# Substitutions in a nanobody against a (2Fe-2S) ferredoxin domain

The target was a (2Fe-2S) ferredoxin domain-containing protein from a Planctomycetota bacterium.

Target sequence: MTKLVYVCDGGDCAEKGSVELFETLRAKLAEIDPKEQRLRLRKYPCFGGCEHGINITVWPDRVFYSKITANDLDDVVDNIERDAPRIERLCGHVKPDVEEILWQMLDSPY

Starting nanobody, numbered sequentially along the chain: QVQLVESGGGLVQAGGSLRLSCAASGSISRIYLMGWYRQAPGKQRELVAAIVSNGYTVYADSVKGRFTISRDNAKNTVYLQMNSLKPGDTAVYYCNLVQYEGEDLYLYWGQGTQVTVSS

All structures and binding changes described here are computational predictions, not experimental observations.

## 1. Phenylalanine in place of Arg30

The binder's Arg30, in CDR1, lay against the target's Tyr110. One would expect the phenylalanine mutant to bind more tightly than the starting design, and it became the incumbent. The ring only grazed target Pro109, so the gain may have been indirect: binder Val52 now reached target Met105, binder Asp104 hydrogen-bonded to the backbone of target Lys43, and binder Leu105 traded target Met105 for Tyr44.

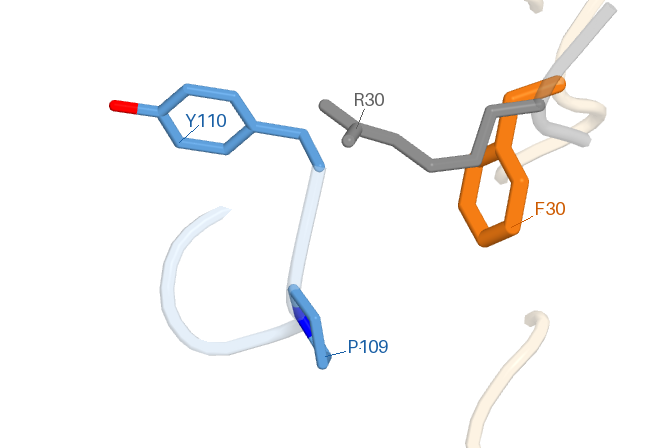
Phenylalanine (orange) in place of binder Arg30 (gray), with the target's Pro109 and Tyr110 (blue). Only one of the repeated predictions is pictured each time, with dashes for its possible hydrogen bonds; only those that persist from model to model count as bonds in the text.

## 2. Phenylalanine in place of Leu105

The binder's Leu105, in CDR3, rested on target Tyr44 and Pro45. This substitution was predicted to strengthen binding and was carried forward. The ring kept Pro45 and reached Met105 and Leu106 on the target's helix, probably filling that hydrophobic space better. Elsewhere, binder Asp104 lost its hydrogen bond, but Tyr56 gained one to the backbone of target Asp97, and binder Asp61 paired with target Lys95.

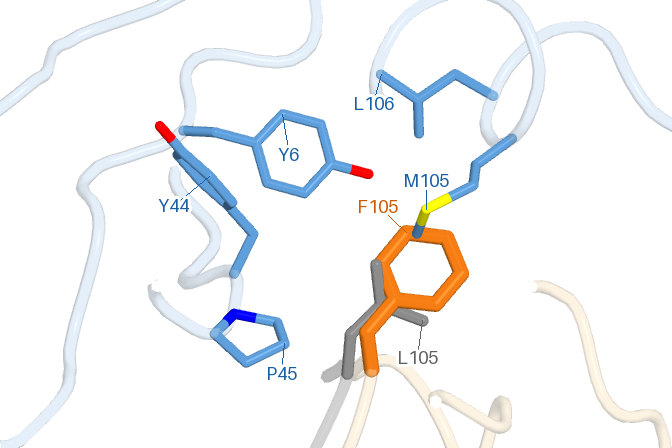
Phenylalanine in place of binder Leu105, with target Tyr6, Tyr44, Pro45, Met105 and Leu106.

## 3. Phenylalanine in place of Tyr100

The binder's Tyr100, in CDR3, leaned on target Tyr110. Checked in silico, removing its hydroxyl looked like a wash, and the incumbent stayed. Phenylalanine made no lasting contact, and binder Val98 slipped off target Met105, suggesting that neither lost contact contributed much.

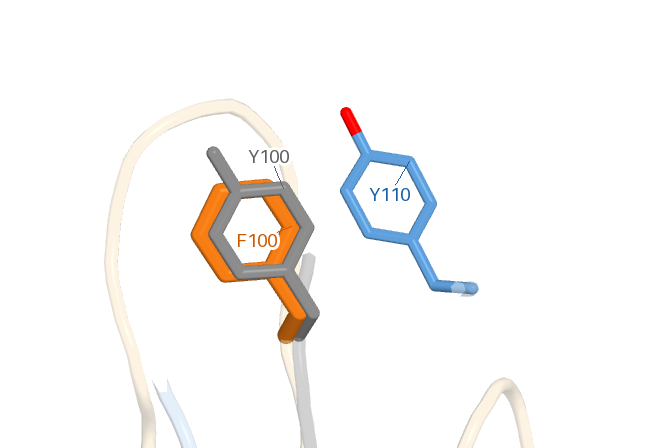
Phenylalanine in place of binder Tyr100, with target Tyr110.

## 4. Methionine in place of Tyr59

The binder's Tyr59, in CDR2, only brushed target Asp97. The predicted consequence of methionine here was preserved binding, so tyrosine remained. Methionine found no steady partner, as might be expected at the edge of an interface.

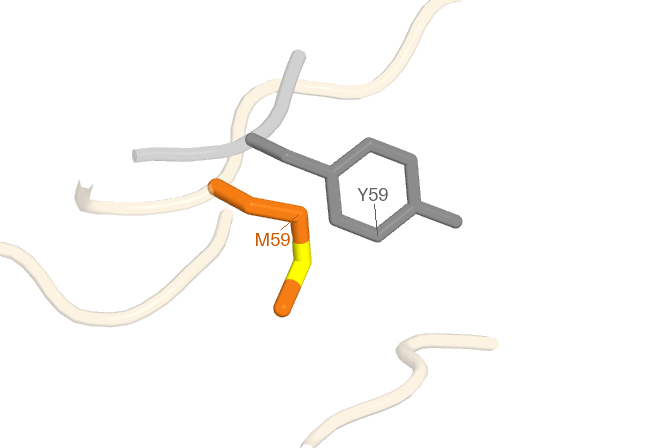
Methionine in place of binder Tyr59, with no target residue near enough to draw.

## 5. Asparagine in place of Leu33

The binder's Leu33, in CDR1, sat against target Phe47, Ile101 and Met105. One would expect the asparagine mutant to bind more weakly than the incumbent, and it was dropped. Asparagine scarcely reached Ile101 and Met105, and binder Tyr56 lost its hydrogen bond. A small polar amide was probably a poor match for such a greasy patch.

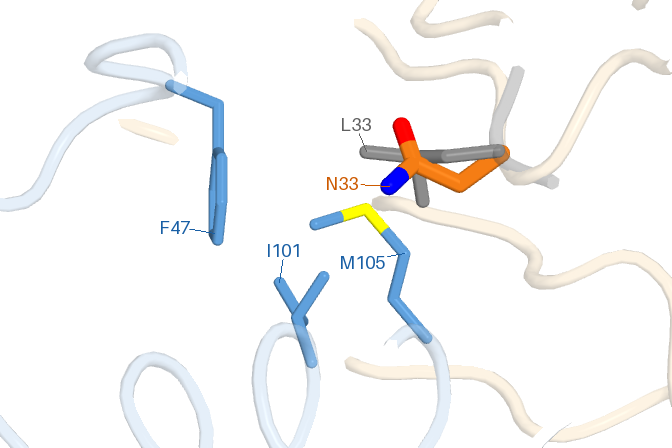
Asparagine in place of binder Leu33, with target Phe47, Ile101 and Met105.

## 6. Threonine in place of Val52

The binder's Val52, in CDR2, contacted target Gln104 and Met105. Threonine was predicted to weaken binding and was not kept. It held Gln104 but lost Met105, and the hydrogen bond from binder Asn54 to Gln104 disappeared. Threonine has nearly valine's shape, so the likely problem was a hydroxyl where a methyl had served.

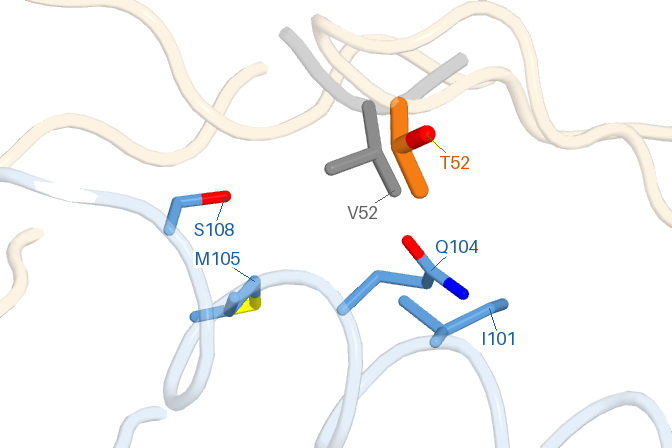
Threonine in place of binder Val52, with target Ile101, Gln104, Met105 and Ser108.

## 7. Glutamine in place of Leu33

Here a longer amide replaced the binder leucine lying against target Phe47, Ile101 and Met105. In silico it looked like a downgrade, and leucine stayed. Glutamine came near the same residues but merely skimmed them. Together with asparagine, this pointed to polarity more than reach as the difficulty.

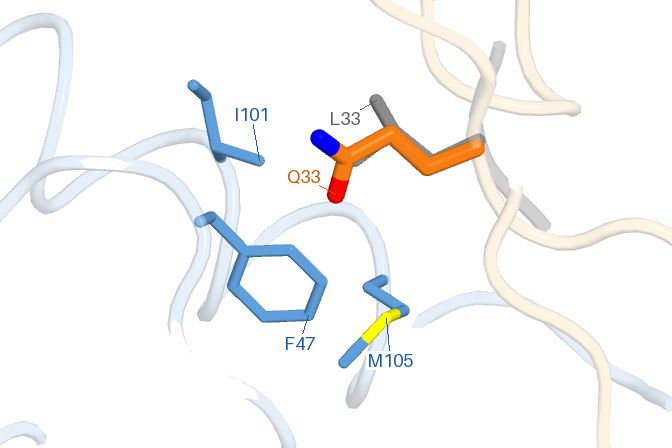
Glutamine in place of binder Leu33, with target Phe47, Ile101 and Met105.

## 8. Tyrosine in place of Leu33

This mutant offered an aromatic ring to the target patch of Phe47, Ile101 and Met105 that binder Leu33 had covered. The computed consequence was essentially unchanged binding, and the incumbent stood. Tyrosine maintained those contacts, while binder Phe105 picked up target Tyr6. The site apparently tolerated a larger, mostly nonpolar side chain without rewarding it.

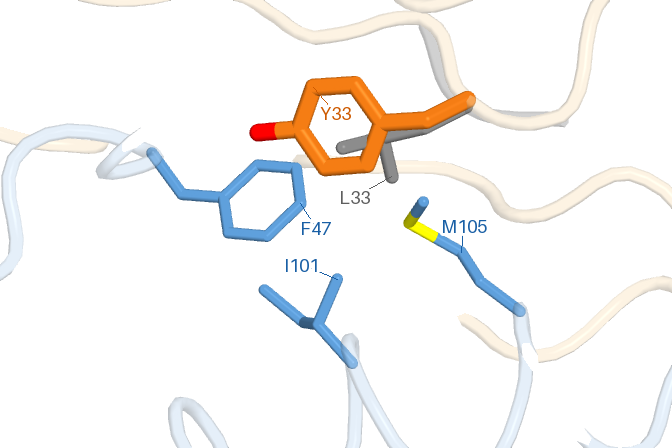
Tyrosine in place of binder Leu33, with target Phe47, Ile101 and Met105.

## 9. Isoleucine in place of Leu33

This substitution moved the branch point of the binder side chain facing target Phe47, Ile101 and Met105. One would expect the mutant to bind more tightly, and it became the incumbent.

Isoleucine kept the same partners, but its surroundings shifted. Binder Ile31, Val98 and Tyr100 gained target Met105, Phe47 and Leu106, respectively. Binder Tyr32 drew back from target Met105 and Ser108, and Tyr37 lost its hydrogen bond to the backbone of target Phe47. The β-branched shape may have let the neighboring hydrophobic residues settle better.

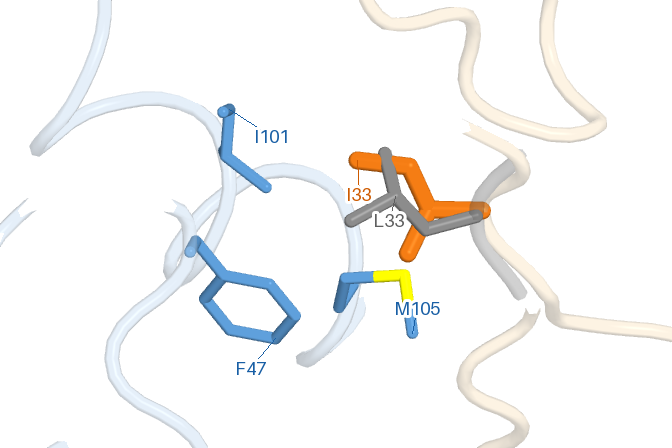
Isoleucine in place of binder Leu33, with target Phe47, Ile101 and Met105.

## 10. Glycine in place of Phe105

By now the binder's Phe105 was nestled among target Tyr6, Tyr44, Pro45, Phe47, Leu102, Met105 and Leu106. Glycine was predicted to weaken binding severely and was discarded. It formed a backbone-to-backbone hydrogen bond with target Lys43, which apparently could not compensate for emptying a hydrophobic pocket.

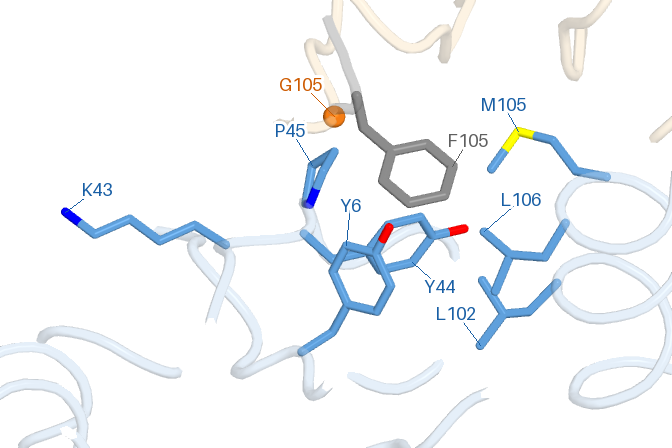
Glycine in place of binder Phe105, with target Tyr6, Lys43, Tyr44, Pro45, Leu102, Met105 and Leu106.

## 11. Leucine in place of Phe105

This restored the binder's original residue in the pocket that Phe105 occupied between the target's strands and helix. Computationally it looked like a downgrade, so phenylalanine stayed. Leucine retained target Tyr44, Pro45 and Met105 but missed Tyr6, Phe47, Leu102 and Leu106. Binder Glu103 also lost its backbone hydrogen bond to target Tyr6. Hydrophobicity alone seemed insufficient without the ring's size and shape.

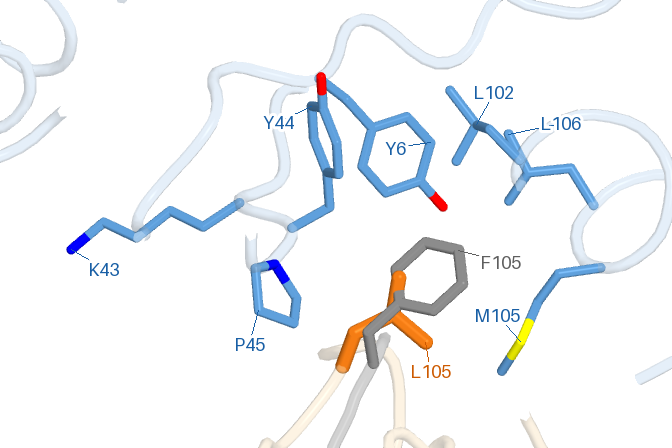
Leucine in place of binder Phe105, with target Tyr6, Lys43, Tyr44, Pro45, Leu102, Met105 and Leu106.

## 12. Valine in place of Phe105

Valine put a short, branched side chain into the same target pocket that held the binder's Phe105. The predicted consequence was much weaker binding, and the incumbent was retained. Valine reached only target Pro45 and Met105, and binder Ile33 lost target Phe47. The series suggested that filling the pocket mattered: phenylalanine led, leucine trailed, and valine and glycine fell far behind.

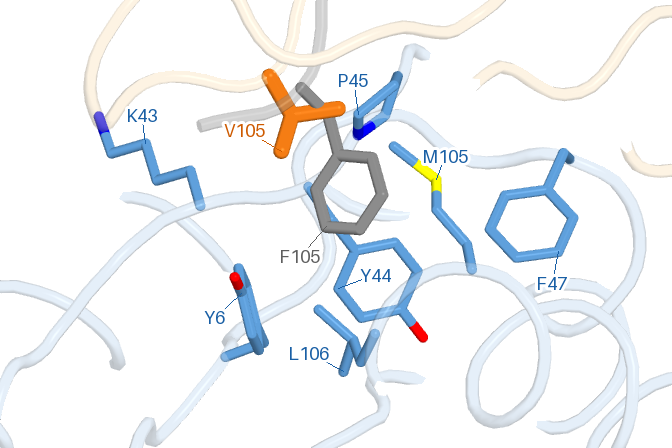
Valine in place of binder Phe105, with target Tyr6, Lys43, Tyr44, Pro45, Phe47, Met105 and Leu106.

## 13. Leucine in place of Tyr56, glutamine in place of Asp104

The binder's Tyr56, in CDR2, lay along target Glu100, Ile101 and Gln104 and hydrogen-bonded to the Asp97 backbone. Its Asp104, in CDR3, formed a salt bridge with target Arg42. One would expect this double mutant to bind more weakly, and neither substitution was kept. Both new side chains made only glancing contact, although the binder's framework gained interactions with target Glu15 and Gly48. Losing the tyrosine, the charge or both could have been responsible.

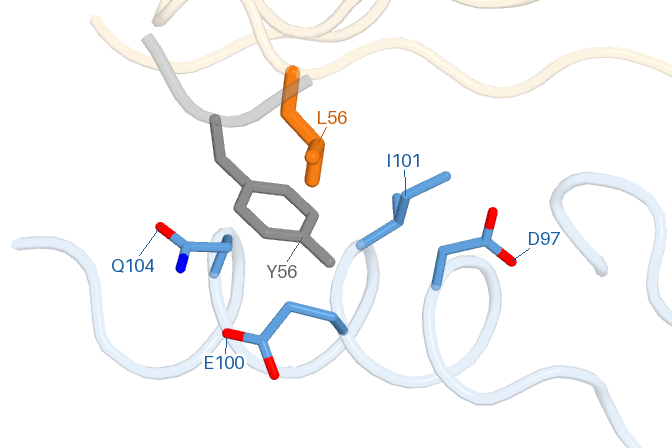
Leucine in place of binder Tyr56, with target Asp97, Glu100, Ile101 and Gln104.

## 14. Arginine in place of Tyr56

This placed a positive charge where binder Tyr56 had met target Asp97, Glu100, Ile101 and Gln104. Arginine was predicted to weaken binding drastically and was rejected. The complex could not be modelled reliably, so no new contacts could be read. Despite the nearby acidic residues, a flexible cation presumably could not replace the flat ring and its hydroxyl.

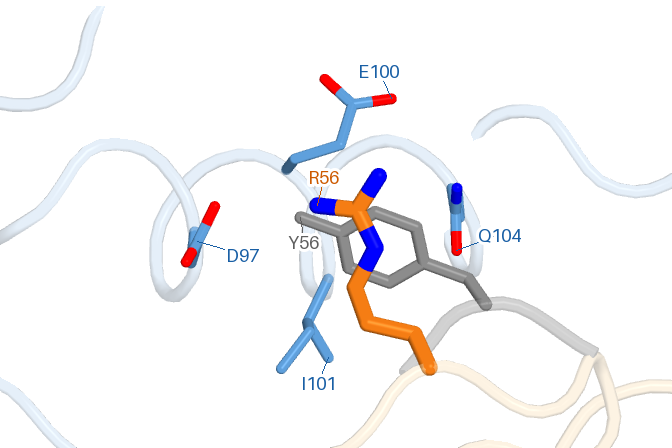
Arginine in place of binder Tyr56, with target Asp97, Glu100, Ile101 and Gln104.

## 15. Isoleucine in place of Tyr32

The binder's Tyr32, in CDR1, now made only light contact with target Met105. In silico, isoleucine looked like a downgrade, and tyrosine stayed. Isoleucine sat more firmly on Met105, but binder Ile31 lost that residue, Tyr100 lost target Leu106, and Tyr56 lost its hydrogen bond. The tyrosine may have mattered mainly by positioning its neighbors.

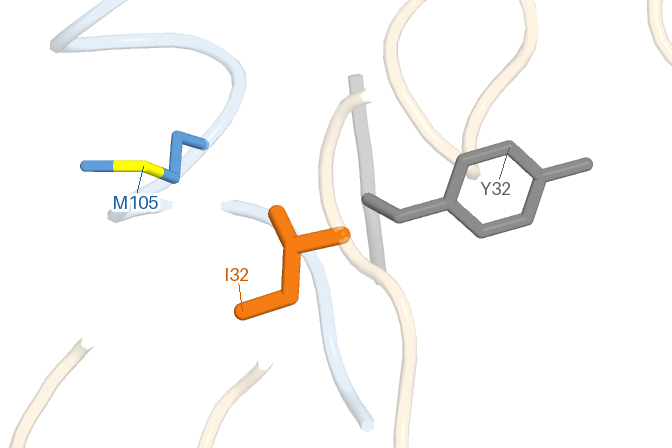
Isoleucine in place of binder Tyr32, with target Met105.

## 16. Leucine in place of Tyr100, lysine in place of Leu107

In the binder's CDR3, Tyr100 rested on target Leu106, while Leu107 hardly met target Pro45. The predicted consequence of the pair was stronger binding, and the mutant became the incumbent. Leu100 contacted both Met105 and Leu106 on the target, and Lys107 formed a salt bridge with target Asp9. Either the added hydrophobic contact or the new charge pair could explain the gain, since neither substitution was tried alone.

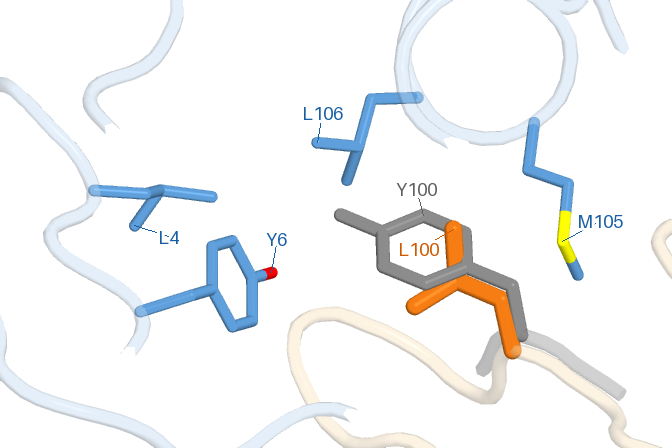
Leucine in place of binder Tyr100, with target Leu4, Tyr6, Met105 and Leu106.

## 17. Leucine in place of Tyr32, phenylalanine in place of Leu100

The binder's Tyr32 grazed target Met105, and its Leu100 lay against target Met105 and Leu106. One would expect this double mutant to bind far more weakly, and it was dropped. No trustworthy arrangement of the complex emerged, leaving no contacts to explain the result. Suspicion fell on position 32, since isoleucine there had fared worse and phenylalanine at 100 had been neutral, but that was in earlier backgrounds and the effects could not be separated.

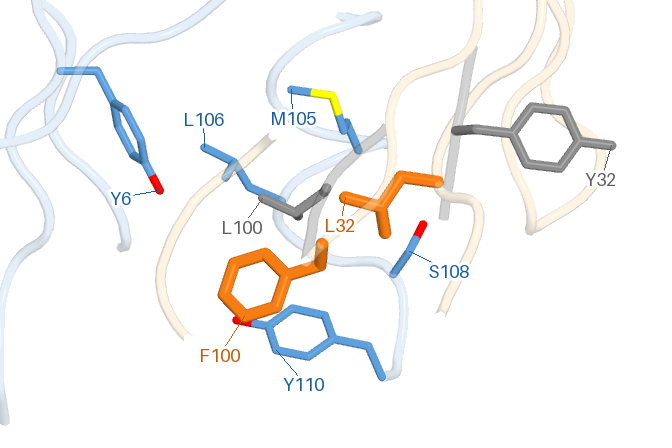
Leucine in place of binder Tyr32 and phenylalanine in place of Leu100, with target Tyr6, Met105, Leu106, Ser108 and Tyr110.

## What the predictions favored

The best design was mutant 16, carrying Phe30, Ile33, Leu100, Phe105 and Lys107. It was predicted to bind far better than the starting nanobody, with a confidently modelled interface.

Final sequence: QVQLVESGGGLVQAGGSLRLSCAASGSISFIYIMGWYRQAPGKQRELVAAIVSNGYTVYADSVKGRFTISRDNAKNTVYLQMNSLKPGDTAVYYCNLVQLEGEDFYKYWGQGTQVTVSS

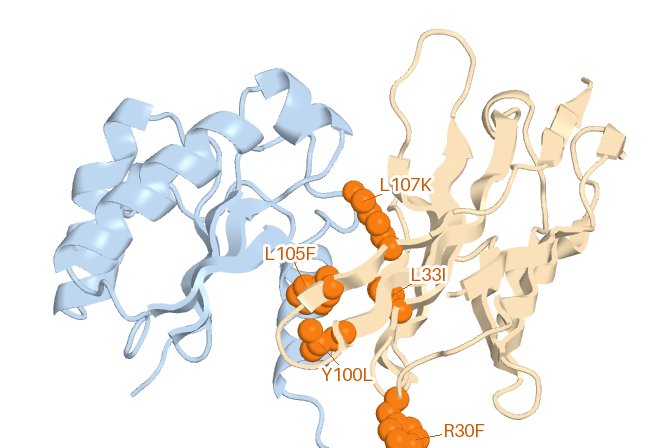
The final complex, with the target in pale blue, the binder in pale orange and the substituted side chains as orange spheres.

The predictions favored close hydrophobic coverage of the surface around target Pro45, Phe47, Ile101, Met105 and Leu106. On the binder, that meant a large aromatic ring at 105, a largely nonpolar residue at 33 (isoleucine did best) and valine at 52. Binder Tyr56 suited the target helix, laying its ring along it while hydrogen-bonding to the backbone. Phenylalanine was preferred to arginine at binder position 30, and in the final model it lay against target Tyr110.

Complementary charges surrounded this core. Binder Asp61 and Lys64 paired with target Lys95 and Asp97, binder Glu103 and Asp104 with target Arg42, and binder Lys107 with target Asp9. None of these was tested in isolation, and Lys107 was favored only in company with Leu100.

The predictions argued against amides at binder position 33, threonine at 52, smaller side chains at 105, and replacing Tyr32 or Tyr56, even where a substitute seemed to offer a closer contact or an attractive charge.